# An antibody against a type I restriction-modification specificity domain

The surface this antibody covers is a short helical stretch and the loops around it, a mix of tyrosines, serines and charged side chains. It belongs to a bacterial protein containing a type I restriction-modification DNA specificity domain.

Target sequence: MIGVQRGASPRPKGSPEYWSSERTPHHWIKISDITKYTQNDVLYDTDEFLTDLGTTKSVFVDSDYLITAASGSLGKIAKLNISGYIYDGLMCMCFKNTSLEMDYIIILIQAMVEYLMSLSTGTAWKNITTDILKNLLVPLPPLSEQRYIVEKQQELFDKITLI

Starting antibody Fv, heavy and light variable domains: VH: QVQLQQSGAELARPGASVKLSCKASGYTFTNYYIQWLKQRPGQGLEWIGAISPYNGFTKFTQKFKDKATLTADKSSTTAYMQLSSLASEDSAVYYCARYDLRKRLFDYWGQGTTLTVSS VL: QAVVTQESALTTSPGETVTLTCRSSTGAVGEENDPNWVQEKPDHLFTGLIGGTSNRTPGVPARFSGSLIGDKAALIITGAQTEDEAIYFCALWEDDAWVFGGGTKLTVL

Structure prediction before any mutation:
């Protein structure tokens, strides 16, 4: 079963006790970083960094995780090239020891967001909860089928790009 | 003193490639991004992309994704931008600027490199 | 594609306070847009003034300040000097790109 968890933010906001004035190994990950520092669905950097103490007040993620927006920015989703700590506007999903393919889950979440946005009440679906994500993951195909779907999407995209 | 020294003016033919340089000094090169911008005569600034000398991460606007290639050499503290398949609309002044992630600030700018593309 | 809009020109006098504004076509400008202000003096002399709404580059005079006012970013020059005559560009982070405004030409008479 895949774990889903919402992030957390140290308090008070911007405290030098929790945020470093210099680059540290402890990336502070926000939605804006996903738009700035992602290439091929992988996050590489962040604007802000935590102190060692700041890490005790937030939620750890690394390359075993997929992160996605909890509200306001449906469809913002990333894999990680870095390790870090997510703010309370993000959720994470741990893929360690699972039968799930991250790229398939990205496709699934993006399709769910497109469907929700197409409804006549579109603004009512501005938030993804941990329960919505857990329910989306229950009826999944076997891992081999997940990988096949990802491979076919990738092959089609590569052919279009060459043209 | 923080300084970004750009390479000299370039004259190129359509279809060619050119590699512009941005030599950084006065600070720790890997701690700051290098941003690249374009300014055509009488026009404003247009953002091309950025590179992190720390890990090589690059990001571009869609317009320049297939036009520009960014690299950085830590040993010479120099960032490079290669422009390919040159056309007349590529004639412009090109700037590099240092970007401070924590202050979210374009702080120090190079003097610009003029590129002229003519047949 | 977002459009960033600035006043095309403003005129002020030495000692006066002048405010330059920066608006986005997509909505209100906020901290998440990382508003930047850049000064261009003759012969392509560019100086970064303000980033992240209000963070000043070291060495930039304290008369330059940045803030959010209503739905816009603002550059405020308190006690303008004749050497402040320049073009001022605003830049906002929007839609996976930095978007620059057309610049405001400030004349100090």
């Amino acid at each position: 079963m895949i774990g889903v968890q919402r992030g957390a933010s140290p308090r008070p906001k911007g405290s030098p006790e929790y945020w470093s004035s210099e680059r540290t190994p402890h990336h502070w990950i926000k939605i804006s970083d996903i738009t700035k520092y992602t290439q091929n669905d992988v996050l590489y950097d962040t604007d802000e960094f935590l102190t060692d103490l700041g890490t005790t007040k937030s939620v750890f993620v690394d390359s075993d995780y997929l992160i996605t927006a909890a509200s306001g920015s449906l469809g913002k989703i990333a894999k990680l090239n870095i390790s870090g700590y997510i703010y309370d506007g993000l959720m994470c999903m741990c893929f360690k020891n699972t039968s799930l393919e991250m790229d398939y889950i990205i496709i699934l979440i993006q399709a769910m967001v497109e469907y929700l946005m197409s409804l006549s009440t579109g603004t009512a679906w501005k938030n993804i909860t941990t329960d919505i994500l857990k329910n989306l993951l229950v009826p999944l195909p076997p891992l081999s089928e997940q990988r096949y779907i990802v491979e076919k999407q990738q092959e089609l995209f590569d052919k279009i790009t060459l043209i | 003193q923080v300084q970004l020294q750009q390479s000299g003016a370039e004259l190129a033919r359509p279809g060619a490639s050119v590699k512009l340089s941005c030599k950084a000094s006065g600070y720790t090169f890997t701690n700051y991004y290098i941003q690249w911008l374009k300014q055509r005569p009488g026009q404003g600034l247009e953002w091309i992309g950025a590179i992190s000398p720390y890990n090589g991460f690059t990001k571009f606007t869609q317009k320049f994704k297939d036009k520009a290639t960014l690299t950085a050499d830590k040993s010479s503290t120099t960032a490079y931008m290669q422009l390919s398949s040159l056309a007349s609309e590529d004639s412009a002044v090109y700037y590099c600027a240092r970007y401070d992630l924590r202050k979210r600030l374009f702080d120090y700018w190079g003097q610009g490199t003029t590129l002229t593309v003519s047949s | 594609q977002a459009v960033v809009t600035q006043e095309s020109a403003l005129t002020t006098s030495p000692g006066e306070t002048v405010t330059l504004t920066c608006r986005s076509s997509t909505g209100a400008v906020g901290e998440e847009n990382d508003p930047n202000w850049v000064q261009e003096k003759p012969d392509h002399l560019f100086t970064g003034l303000i980033g992240g709404t209000s963070n000043r580059t070291p060495g930039v005079p304290a008369r330059f300040s940045g803030s959010l006012i209503g739905d816009k970013a603002a550059l405020i020059i308190t006690g303008a000097q004749t050497e402040d005559e320049a073009i001022y560009f605003c830049a906002l982070w929007e839609d996976d790109a930095w978007v620059f405004g057309g610049g405001t030409k400030l004349t100090v008479l």

Every structure and change in binding here is computed, not measured. Numbering runs sequentially along each chain. Each variant is built on, and compared with, the current lead, initially the starting design.

## The heavy CDR3 loop

Heavy Phe106 has no lasting contact with the target. Does the heavy Phe106→Leu variant hold on more tightly? Seemingly not; its predicted grip stays similar, and the swap is dropped. Leucine makes no lasting contact either, although heavy Tyr33 stops resting against the target's Asp45. The position probably contributes little directly.

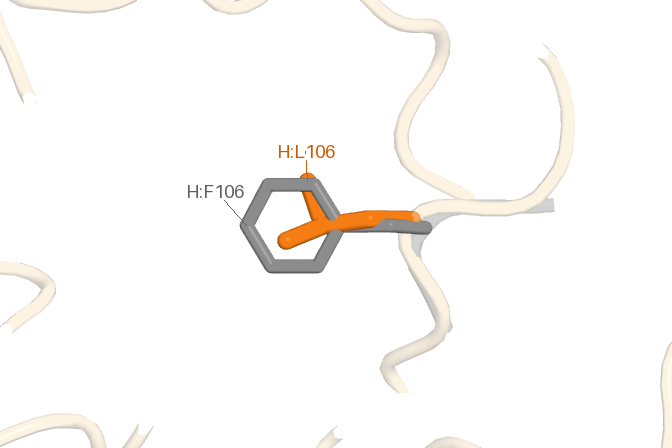
Heavy Phe106→Leu, with no target residue near enough to draw; in close-ups the old side chain is gray, the new one orange and target residues blue. In every panel, a dashed line is a polar contact in that particular model; the description keeps to bonds found in a majority of the models.

Heavy Asp100 also lacks a steady partner. Would heavy Asp100→Tyr be expected to raise or lower binding? Neither, most likely, so the lead stands. The tyrosine grazes the target's Ser21, while heavy Arg102 trades its hydrogen bond to that serine's backbone for a salt bridge with the target's Glu48. Gain and loss may cancel.

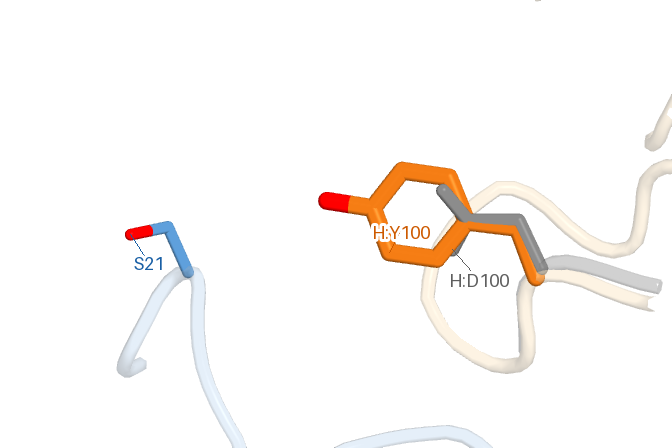
Heavy Asp100→Tyr beside the target's Ser21.

## Heavy CDR2 and the target's tyrosines

Heavy Asn55 brushes the target's Tyr44, and heavy Phe57 lies against the target's Tyr37 and Tyr44. Can you tell whether heavy Asn55→Trp + Phe57→Tyr binds less or more avidly than the current lead? Far less avidly, by prediction, and both swaps are discarded. The antibody can no longer be placed reliably, so its contacts are unknown. A bulky indole or an added hydroxyl could crowd this aromatic patch.

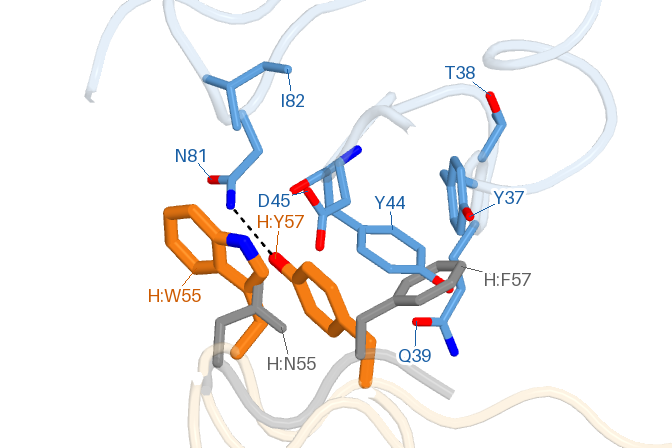
Heavy Asn55→Trp + Phe57→Tyr near the target's Tyr37, Gln39, Tyr44 and Asp45.

Heavy Lys59 leans on the target's Lys36, and heavy Tyr99, in CDR3, skims the target's Lys36 and Tyr37. What does heavy Lys59→Arg + Tyr99→Asn do to affinity? Predicted affinity decreases, and the lead stays. The binding position becomes uncertain. Arginine keeps the charge but broadens the tip, while asparagine gives up a ring, and either might be responsible.

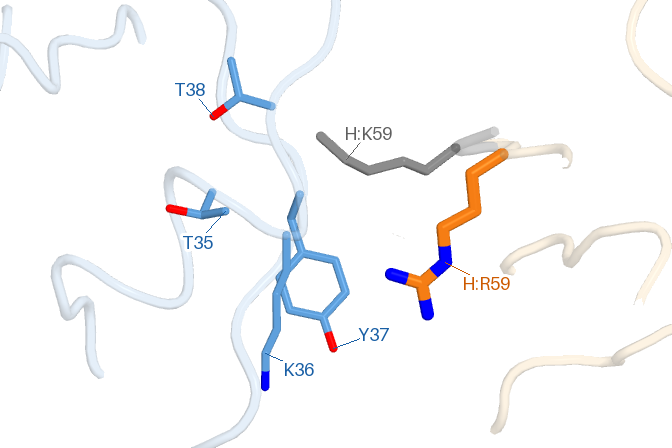
Heavy Lys59→Arg beside the target's Thr35, Lys36, Tyr37 and Thr38.

The target's Tyr37 touches both heavy Phe57 and heavy Leu101, which also meets the target's Asp47. How does heavy Phe57→Ile + Leu101→Asn look for binding? Poor; modelled binding deteriorates sharply, and the pair is rejected. No dependable complex emerges. Disturbing both neighbors of that tyrosine may be costly, but their effects cannot be separated.

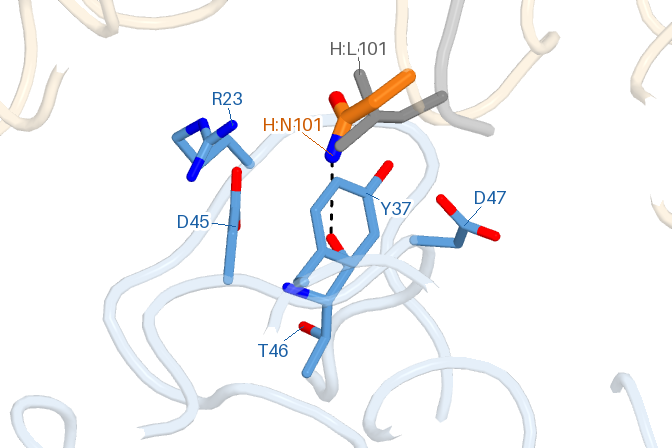
Heavy Leu101→Asn near the target's Arg23, Tyr37, Asp45 and Asp47.

## Around the target's Lys36 and Asp47

Heavy Arg104 rests against the target's Asp47. Does the heavy Arg104→Thr variant grip more tightly? Seemingly not; its predicted grip loosens greatly, so arginine stays. The variant has no trustworthy placement, but here a single swap is responsible. Short, neutral threonine presumably lacks the reach and positive charge that suit this acidic spot.

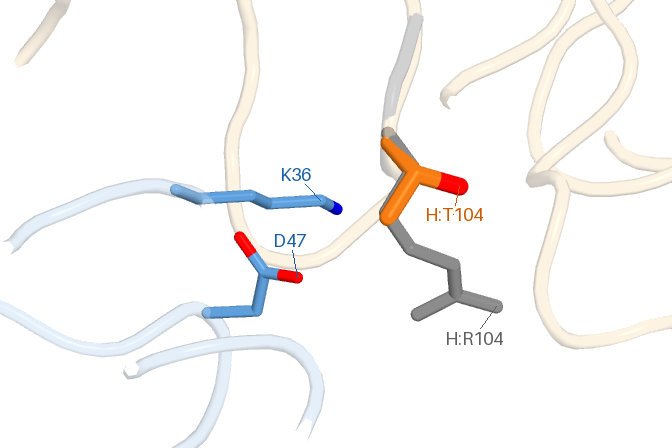
Heavy Arg104→Thr, overlaid on the earlier design's pose, near the target's Lys36 and Asp47.

Light Trp93, in CDR3, covers the target's Thr35 and Lys36 and hydrogen-bonds to the threonine. Should heavy Arg104→Asn + light Trp93→Glu, which also alters the contact with the target's Asp47, raise or lower binding? Lower it a great deal, most likely, and neither swap survives. The modelled arrangement is unreliable. Losing the arginine could explain this alone, so the tryptophan's share is unknown.

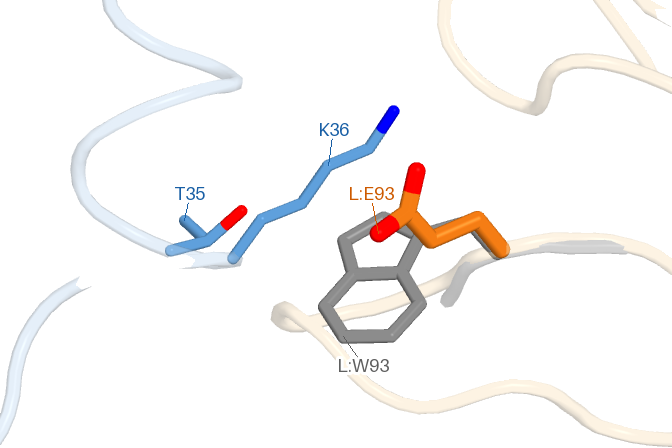
Light Trp93→Glu, overlaid on the earlier design's pose, beside the target's Thr35 and Lys36.

Take light Trp93 again, with heavy Leu101, which touches the target's Tyr37 and Asp47. Would you say heavy Leu101→Ile + light Trp93→Gln binds less or more avidly? Much less avidly, the prediction says, and the lead holds. No contacts can be read with confidence. Glutamine can hydrogen-bond but lacks the indole's broad face, a plausible cost, though isoleucine's different branching may also matter.

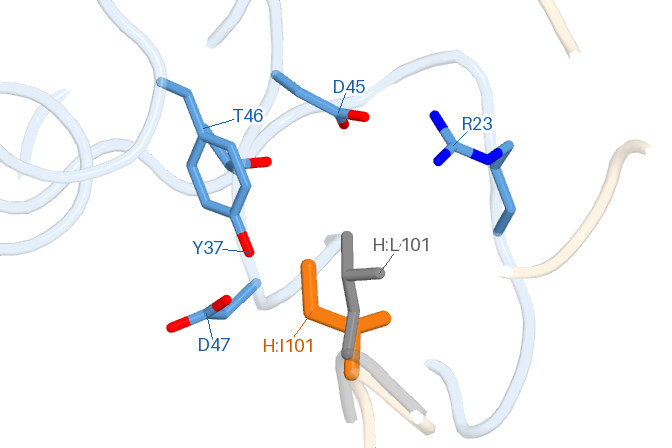
Heavy Leu101→Ile, overlaid on the earlier design's pose, near the target's Arg23, Tyr37 and Asp47.

Heavy Tyr99 only grazes the target's Lys36 and Tyr37. How does heavy Tyr99→Phe affect affinity? It has no discernible predicted effect and is not kept. Phenylalanine makes no steady contact, and heavy Arg102 shifts its hydrogen bond from the backbone of the target's Ser21 to that of Ser20. Light Trp93 loses its bond to the target's Thr35, while light Asp34 escapes the like charge of the target's Asp47. The hydroxyl appears dispensable in this setting.

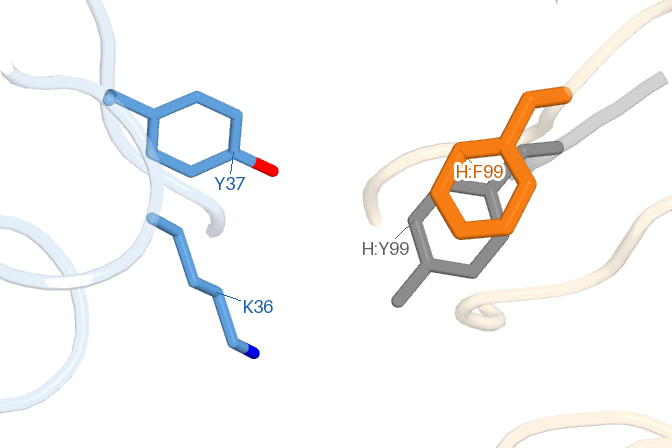
Heavy Tyr99→Phe beside the target's Lys36 and Tyr37.

## Along heavy CDR2

Heavy Ser52 makes glancing contact with the target's Asp45. How does heavy Ser52→Lys look? Poor; predicted binding falls steeply, and serine remains. The antibody finds no convincing position. Although lysine complements aspartate in charge, there may be no room for its long side chain.

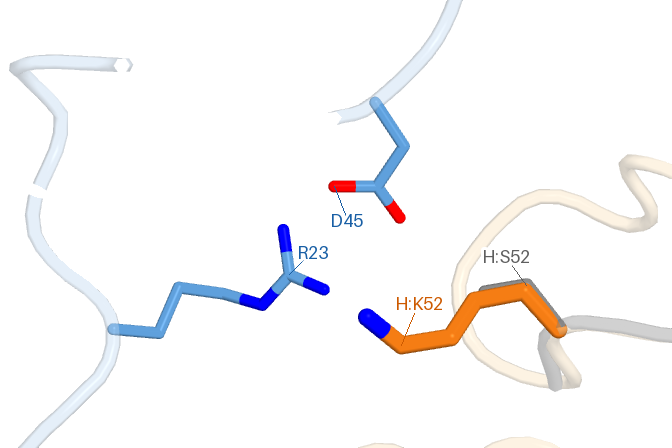
Heavy Ser52→Lys, overlaid on the earlier design's pose, near the target's Arg23 and Asp45.

Recall that heavy Phe57 meets the target's Tyr37 and Tyr44, and heavy Leu101 its Tyr37 and Asp47. Does heavy Phe57→Leu + Leu101→Ser hold on more tightly? Seemingly not; the modelled grip is far looser, and the pair is set aside. Its placement is again doubtful. Every replacement of Phe57 has fared badly, suggesting that its plain ring suits the tyrosines, but each came with another swap.

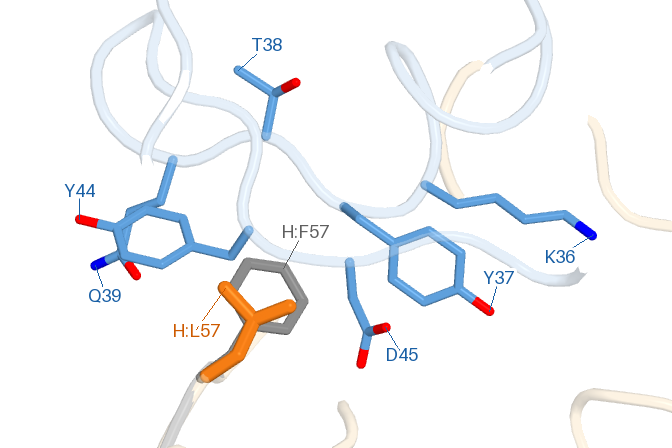
Heavy Phe57→Leu, overlaid on the earlier design's pose, near the target's Tyr37, Gln39 and Tyr44.

Heavy Lys59 lies along the target's Lys36. Would heavy Lys59→Tyr be expected to raise or lower binding? Lower it substantially, most likely, so lysine stays. No reliable complex is obtained. Removing a positive charge near another sounds helpful, but lysine's slim, flexible chain may fit where a ring cannot. The earlier arginine variant is consistent with that reading.

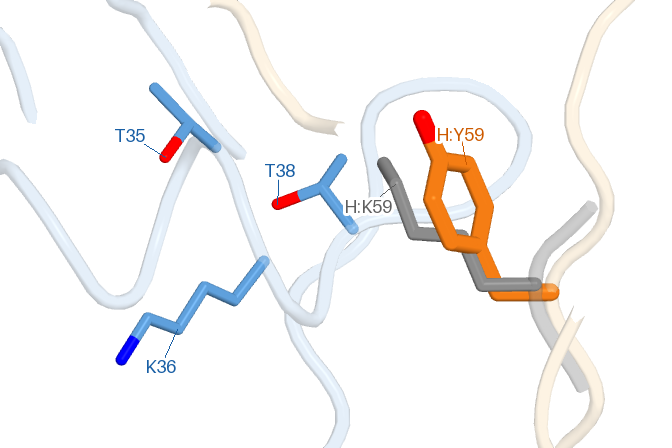
Heavy Lys59→Tyr, overlaid on the earlier design's pose, beside the target's Thr35, Lys36 and Thr38.

## The middle of heavy CDR3

Consider heavy Leu101 by itself, against the target's Tyr37 and Asp47. Does heavy Leu101→Phe bind less or more avidly? More avidly, by prediction, and it becomes the current lead. The ring keeps the contact with the target's Asp47 and leaves Tyr37 for Arg23 and Phe49. Its flat face plausibly suits those arginine and aromatic neighbors.

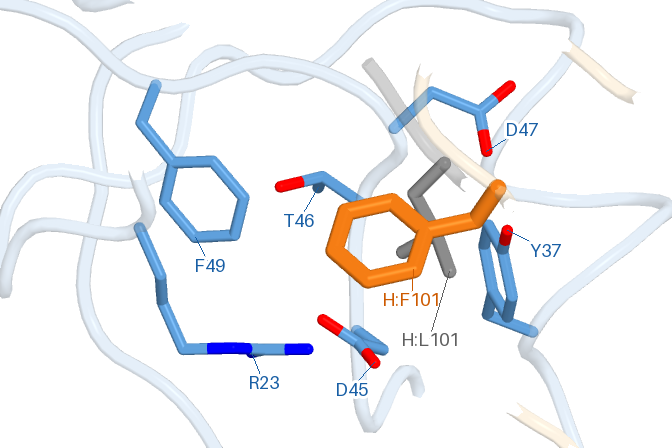
Heavy Leu101→Phe among the target's Arg23, Tyr37, Asp47 and Phe49.

Heavy Phe101 now meets the target's Arg23, Asp47 and Phe49, while heavy Asp100 still has no steady partner. What does heavy Asp100→Tyr + Phe101→Gly do to affinity? Predicted affinity increases, and both swaps are kept. Tyr100 hydrogen-bonds to the backbone of the target's Ser21, and Gly101 just brushes its Asp47 and Glu48. Heavy Tyr99 now rests on the target's Asp47 and hydrogen-bonds to it and Lys36. Heavy Asn55 and Lys59 lose bonds to the backbone of the target's Tyr44 and Thr38, respectively.

Glycine's flexibility may let the loop settle differently, so bulk at 101 is apparently optional. Tyr100 made little difference beside leucine and glycine is untested alone, so the credit belongs to the pair.

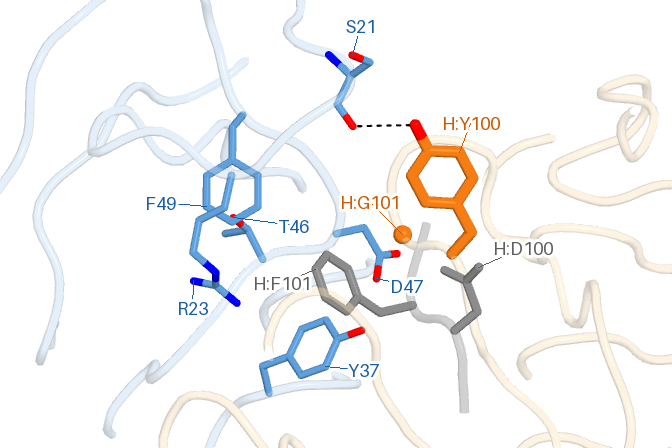
Heavy Asp100→Tyr + Phe101→Gly near the target's Ser21, Arg23, Asp47 and Phe49.

## What the target wants

The best design carries heavy Asp100→Tyr + Leu101→Gly relative to the start. It is predicted to bind far better, with a confidently modelled interface.

Final sequence: VH: QVQLQQSGAELARPGASVKLSCKASGYTFTNYYIQWLKQRPGQGLEWIGAISPYNGFTKFTQKFKDKATLTADKSSTTAYMQLSSLASEDSAVYYCARYYGRKRLFDYWGQGTTLTVSS VL: QAVVTQESALTTSPGETVTLTCRSSTGAVGEENDPNWVQEKPDHLFTGLIGGTSNRTPGVPARFSGSLIGDKAALIITGAQTEDEAIYFCALWEDDAWVFGGGTKLTVL

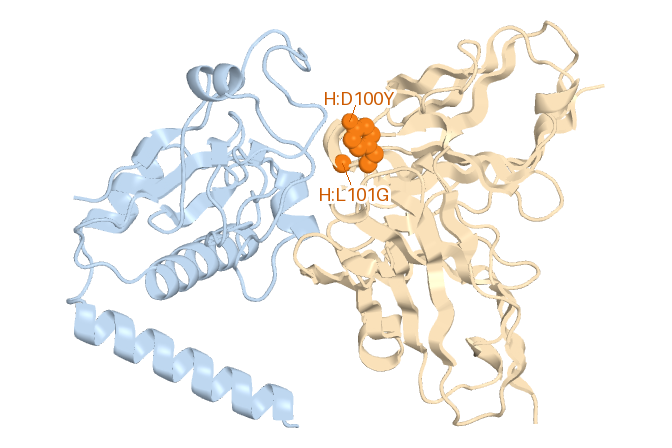
The final complex, with the target pale blue, the antibody pale orange and side chains that differ from the start as orange spheres.

The predictions favor aromatic side chains around the target's helix and neighboring loop: heavy Tyr33 on Tyr37 and Asp45, heavy Phe57 on Tyr37, Gln39 and Tyr44, and light Trp93 on Thr35 and Lys36. Heavy Tyr54 covers the target's Arg23, and light Asp34 and Asp95 form salt bridges with its Lys36 and Lys76. Support for these comes from modelled contacts or paired swaps.

In heavy CDR3, the predictions favor hydrogen-bonding tyrosines at 99 and 100 with glycine at 101, or, less strongly, phenylalanine at 101 beside the original aspartate. Long, positive side chains suit the target's acidic loop: heavy Arg102 and Arg104 both pair with Glu48, although Arg104 also nears the target's positive Lys30.

The clearest things to avoid are a short, neutral residue at heavy 104, a long one at heavy 52 and a ring in place of heavy Lys59, which ends up hydrogen-bonded to the backbone of the target's Thr35. Each such swap alone greatly weakens predicted binding.